# A helical minibinder against a Thermosipho protein-glutamate methylesterase

The surface that the binder covers on this protein-glutamate methylesterase from Thermosipho consists mostly of loops and neighbouring helices, which present a mixture of nonpolar side chains, polar groups and exposed backbone. The 70-residue minibinder meets it with its second and third helices. All structures and binding effects described here are predicted by computation, and none comes from experiment.

Target sequence: MNKLIIVGSAGSPNNAIKILNTNVELKIPVILNIHFSKQFIPGFAEHIKKITKQKVTIVKGKTKLSPGIYIPDIGKSLKFLSENTVNSFIYNNAIALPSINTLFSSLIKYANSTFYIFVLSGLGNDGQETLKKLEENNVHFFIQKNPKIFYLTENYRKSLKNYLLADIDEMREILKKINKE

Starting binder sequence: QALESMGKLVQEVIEAVKSGDPKVEELDRKVNDIYNELKKDPNLTDEEKERFKKYVEDYAEARQKAELSE

In silico complex, binder last:
Amino acid sequence: MNKLIIVGSAGSPNNAIKILNTNVELKIPVILNIHFSKQFIPGFAEHIKKITKQKVTIVKGKTKLSPGIYIPDIGKSLKFLSENTVNSFIYNNAIALPSINTLFSSLIKYANSTFYIFVLSGLGNDGQETLKKLEENNVHFFIQKNPKIFYLTENYRKSLKNYLLADIDEMREILKKINKE
Amino acid sequence: QALESMGKLVQEVIEAVKSGDPKVEELDRKVNDIYNELKKDPNLTDEEKERFKKYVEDYAEARQKAELSE
Repeated sequence: MNKLIIVGSAGSPNNAIKILNTNVELKIPVILNIHFSKQFIPGFAEHIKKITKQKVTIVKGKTKLSPGIYIPDIGKSLKFLSENTVNSFIYNNAIALPSINTLFSSLIKYANSTFYIFVLSGLGNDGQETLKKLEENNVHFFIQKNPKIFYLTENYRKSLKNYLLADIDEMREILKKINKE
Repeated sequence: QALESMGKLVQEVIEAVKSGDPKVEELDRKVNDIYNELKKDPNLTDEEKERFKKYVEDYAEARQKAELSE
């Protein structure tokens, strides 16, 4: 079963929704690890549910990944416990939550070619230091083409040898393809 | 303080976008540098963390509105 992880920060939430608006039923789990303020997570989850008509789960504890959309709980970050299980926990000093570095670091030991990562717009470099090890485990990277807020995407491009550039429409079509496989 | 500098930079970005000033790309870099400094700061209070997140959201809104106006 393929898995999709969508990461981003500043400027990415609406683009993540556009990607997920596929008009097809999800057959894979999709993790949305987008940096938010706490006050947007419930509204964001409800909005995605209305637009996509998919099952949306806010991850509050140990959760087995099945088809649907998964969003970290307010103030928490996710860690992989196995190829198909995540848990959430609080980081006291993390400002850019949910942490991409936490998610990706925990993924390294379970990573394989069934994992797909879409990298959207943002500031900073959260998760950059994990990219070499994920790539060595054959994780597929797609990076948003020409975002206005480009620092996250450019920092990922600097660290990856193999990735594909895709705009938001192309990312939606890639999701539809990996959803069938 | 880096947080106050972030607030000022975000206002400068808003104005540069409105006027079509090409210095907005230099301002983008300064915002990114302050962002990286603040995300590493272990001593921010909960109030300061919320102000930081608000500044990031205001910045993103300003930059994306310019994109949509085309």

Each design makes one edit to the reference, the best binder so far, which is initially the starting sequence. Edited positions always belong to the binder.

## Helix 2 beside target L123 and Y151

The N32T design is far inferior by the score. In the reference, N32 lies against target L123 and Y151 and forms a hydrogen bond with the backbone of G124. With threonine, the model cannot place the binder reliably, so the new contacts are unknown. The shorter, branched side chain may be unable to reach that backbone.

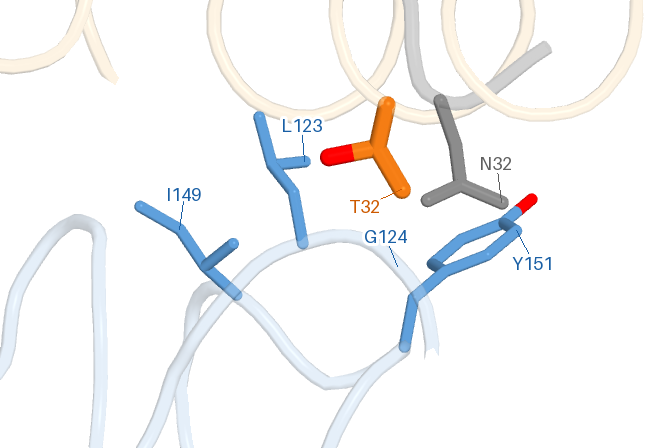
N32T near target L123, G124, I149 and Y151, with the old side chain in gray, the new one in orange and target residues in blue. Only one of the repeated predictions is pictured each time, with dashes for its possible hydrogen bonds; the discussion ignores those that don't recur across predictions.

N32H, at the same position, is predicted to weaken binding. Histidine still touches target L123 and Y151, but the bond to G124 disappears and the binder shifts. Both substitutions suggest that asparagine has a length and polar geometry particularly suited to this loop.

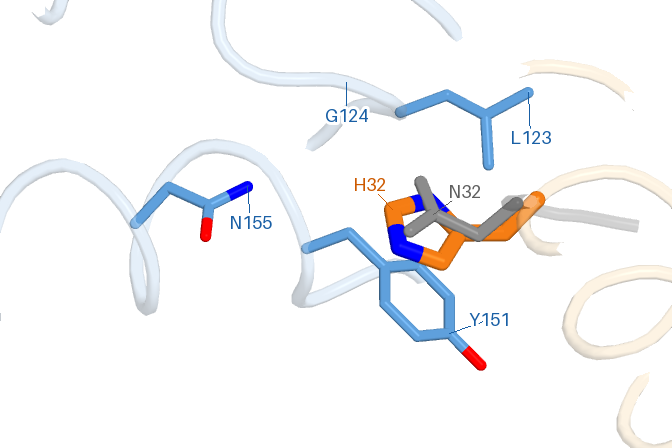
N32H with target L123, G124, Y151 and N155.

With D28Y, computed binding goes down sharply. The original aspartate only grazes target Y151, and the tyrosine design yields no dependable arrangement of the complex. A large ring may be hard to accommodate here, although the contacts do not establish a cause.

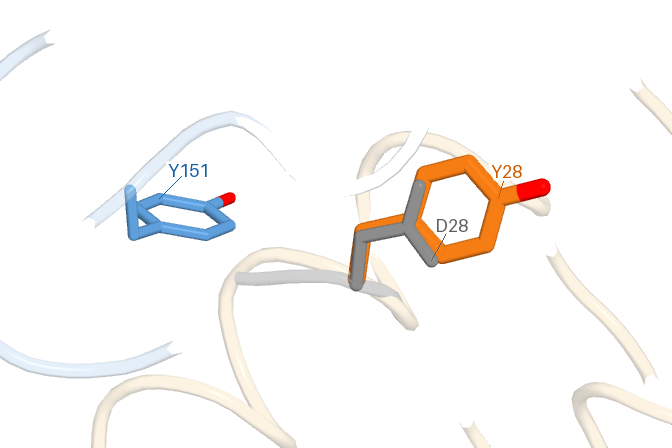
D28Y beside target Y151, with the variant superimposed on the earlier pose.

## The target loop at A10 and G11, and the Y151 flank

Q64N, on helix 3, is predicted to strengthen binding. Glutamine simply rests against target G11, whereas asparagine forms a hydrogen bond with its backbone and touches P13. Removing a methylene group plausibly brings the amide into register with the loop. Binder E67 and E70 also gain salt bridges to target K148. This design becomes the reference.

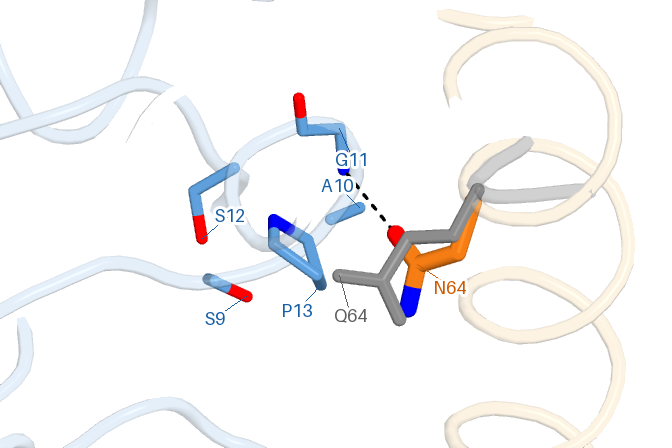
Q64N beside target S9 to P13, with the old binder superimposed on the new pose.

On helix 2, R29K leaves computed binding essentially unchanged. Either residue bonds to target Y151 through its own backbone, which probably explains why the choice between these basic side chains matters little. R29 is retained.

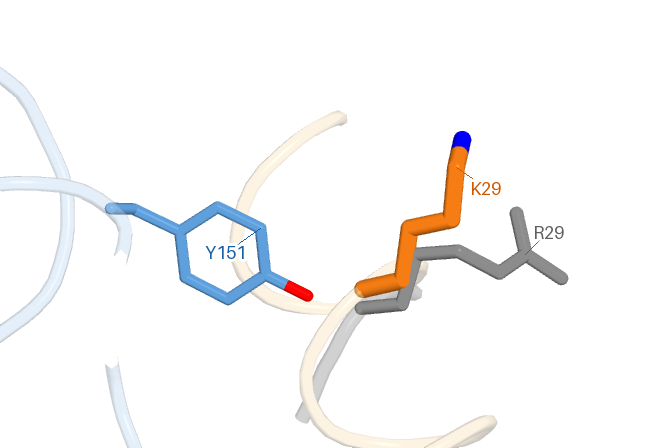
R29K next to target Y151.

The Y59M design is much less likely to bind, by the model. In the reference, this helix 3 tyrosine spans target A10 and L123, while methionine touches only L123. The bond from binder R29 to target Y151 and the salt bridge from binder E70 are also lost, despite some gains elsewhere. A flexible chain seems a poor substitute for a ring lying between these loops.

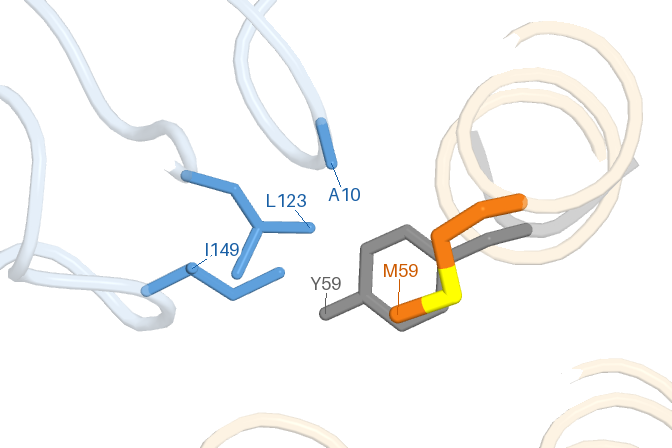
Y59M among target A10, L123 and I149.

## Helix 3 against target H35, I95 and A96

Computed binding goes up with A60F. Alanine reaches only target A10; phenylalanine keeps that contact and extends to H35, F36 and A96. Binder V56 also settles against target I95. The ring appears to fill space that a methyl group leaves empty, and A60F joins Q64N in the reference.

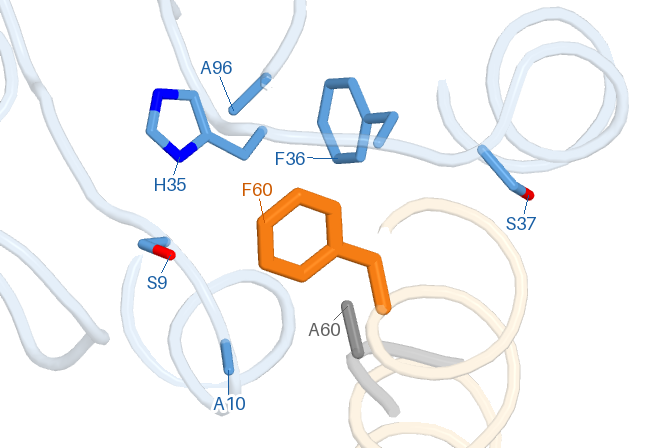
A60F with target S9, A10, H35, F36, S37 and A96.

V56E gives a design that is inferior by the score. Valine's nonpolar contact with target I95 gives way to a hydrogen bond from glutamate to the A96 backbone. Meanwhile, binder F60 loses target A96, and binder N64 loses its bond to target H35. The new bond probably does not repay the cost of partly burying a charge and disturbing its neighbours.

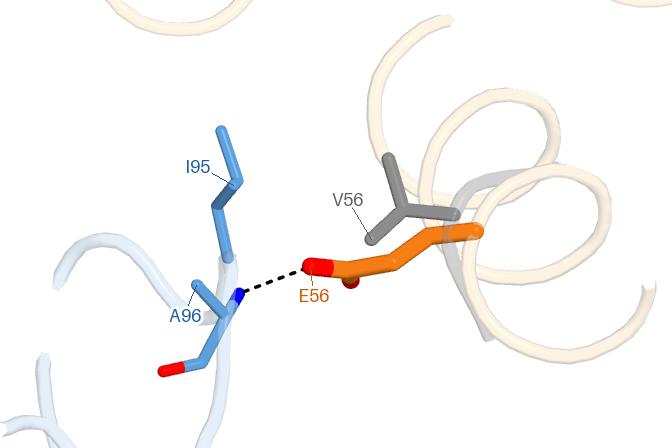
V56E beside target I95 and A96.

## The margins of helix 2

N36V makes no appreciable difference to predicted binding. Asparagine only brushes target G124, and valine has no persistent partner, consistent with a peripheral position. Some helix 3 contacts change without net benefit, and the reference keeps N36.

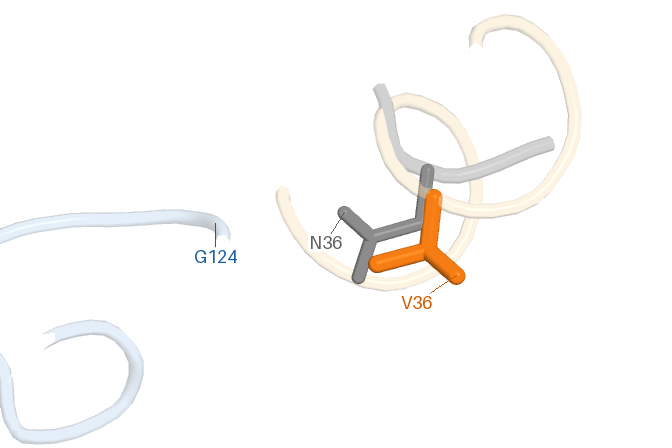
N36V near target G124.

The E25D design is about level with the reference by the score. Neither acidic residue maintains contact with the target, so shortening the side chain while preserving its charge presumably changes little. The edit is not carried forward.

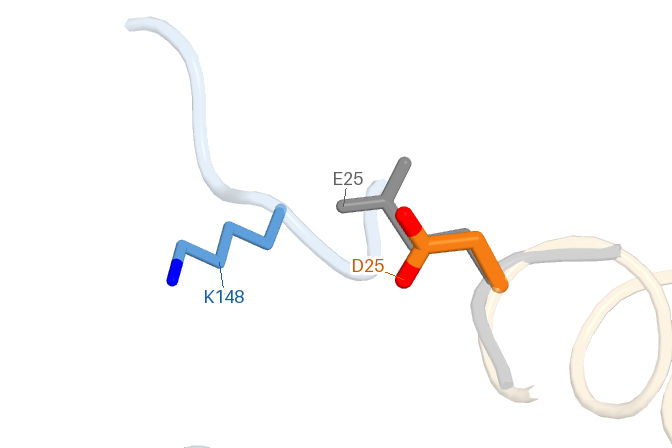
E25D with target K148.

D28F is predicted to weaken binding. In the current reference, D28 lies against target I149, whereas phenylalanine finds no lasting contact. Binder N32 also loses its bond to target G124 and its contact with Y151, and new polar interactions elsewhere do not appear to compensate. Taken with D28Y, this suggests that an aromatic ring at position 28 unsettles helix 2.

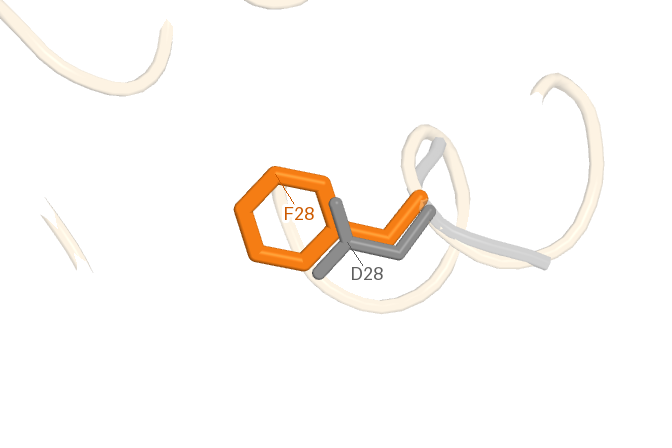
D28F, with the old binder superimposed on the new pose and no target residue near enough to be drawn.

## Helix 3 along target A10 to N14

The E67D design is superior by the score. Glutamate touches target G11; aspartate keeps that contact, adds P13 and forms a hydrogen bond with the backbone of N14. As at position 64, a shorter side chain seems to present the same polar group to the target backbone more effectively. E67D is carried forward with Q64N and A60F.

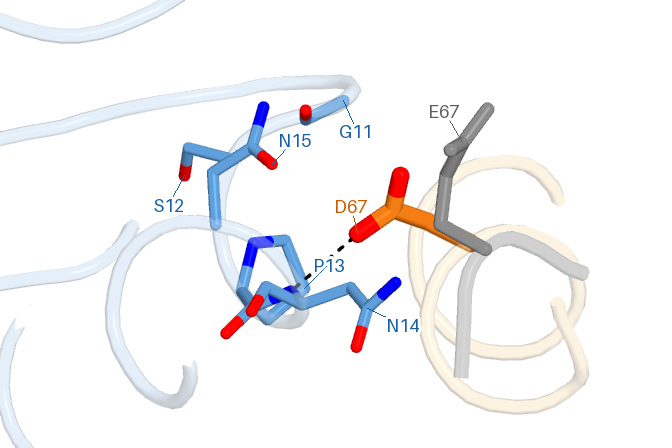
E67D beside target G11, S12, P13, N14 and N15.

With Y59W, computed binding falls steeply. Tryptophan remains against target L123 but gives up the tyrosine's contact with A10, and binder D28 parts from target I149. Methionine loses A10 as well, so the position appears to need tyrosine's particular shape or hydroxyl group, beyond mere bulk or aromaticity.

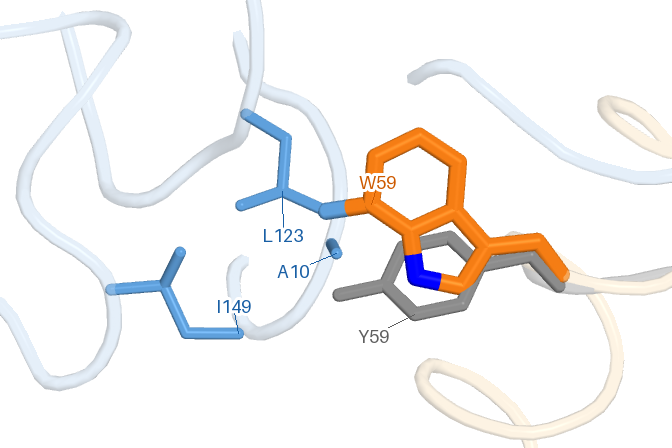
Y59W among target A10, L123 and I149.

D67V makes the design less likely to bind, by the model. Valine touches target P13 and N14, but it loses G11, and its side chain cannot form aspartate's hydrogen bond to the N14 backbone. Glutamate also lacks this bond, which supports the inference that it underlies aspartate's advantage.

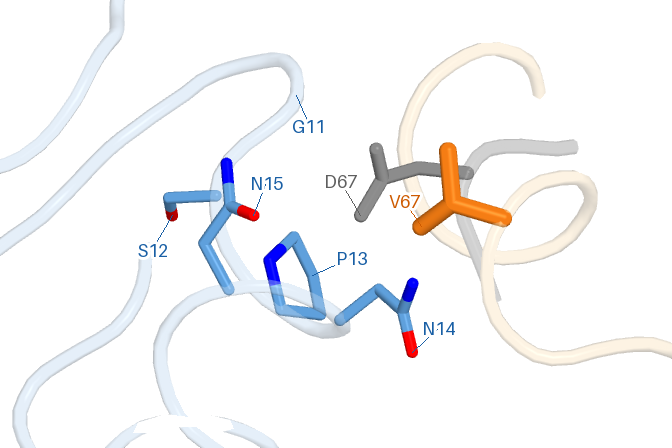
D67V alongside target G11 to N15.

F60K is predicted to weaken binding greatly. Phenylalanine lies against target A10, H35 and A96 in this reference. Lysine keeps only H35 of these, although it adds a hydrogen bond to the F36 backbone, and binder V56 loses its hold on target I95 and A96. As with V56E, a charged group and a new backbone bond seem a poor exchange for nonpolar packing.

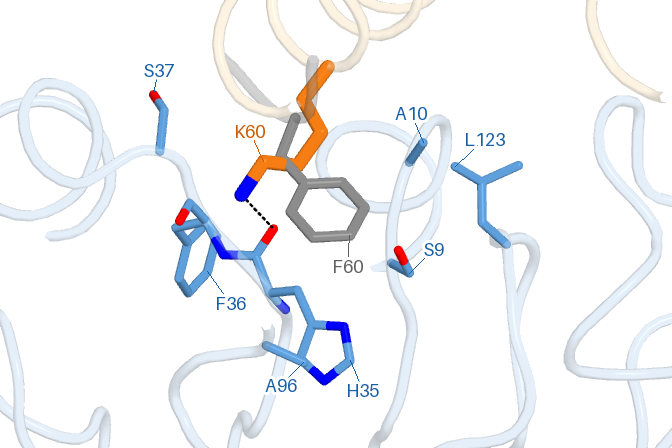
F60K with nearby target residues including A10, H35, F36 and A96.

## Helix 2 between target I95 and N125

Computed binding holds roughly steady with K39L. Lysine's hydrogen bond to target N125 is replaced by a nonpolar contact between leucine and target I95. The interactions may be of similar value, or both may be minor. The reference keeps K39.

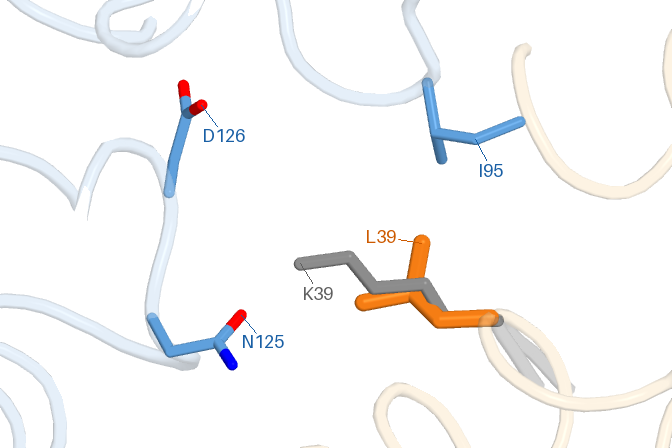
K39L near target I95, N125 and D126.

## The interface as a whole

The best design combines Q64N, A60F and E67D. It is far superior to the starting binder by the score, and its interface is predicted with confidence.

Final binder sequence: QALESMGKLVQEVIEAVKSGDPKVEELDRKVNDIYNELKKDPNLTDEEKERFKKYVEDYFEARNKADLSE

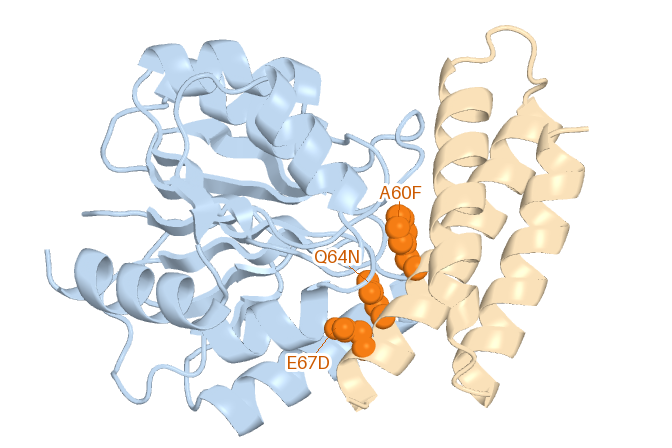
The final complex, with the target in pale blue, the binder in pale orange and side chains that differ from the start as orange spheres.

The predictions favor short polar side chains where the target exposes its backbone. In the final complex, binder N64 bonds to the backbone of target S9, G11 and H35, binder D67 to that of N14, and binder N32 to that of G124. Reach appears to matter, since the longer glutamine at 64 and glutamate at 67 do less well with the same functional groups.

Between these polar anchors, the predictions favor closely fitted nonpolar and aromatic residues on helix 3: valine at 56 against target I95 and A96, tyrosine at 59 across A10 and L123, and phenylalanine at 60 against A10, H35 and A96. Binder positions 25, 29, 36 and 39 each tolerate the one alternative tried.

By the model, the changes to avoid are charged residues at 56 or 60, aromatic rings at 28, methionine or tryptophan at 59, and replacements at 32 or 67 that give up the hydrogen bond to the target backbone.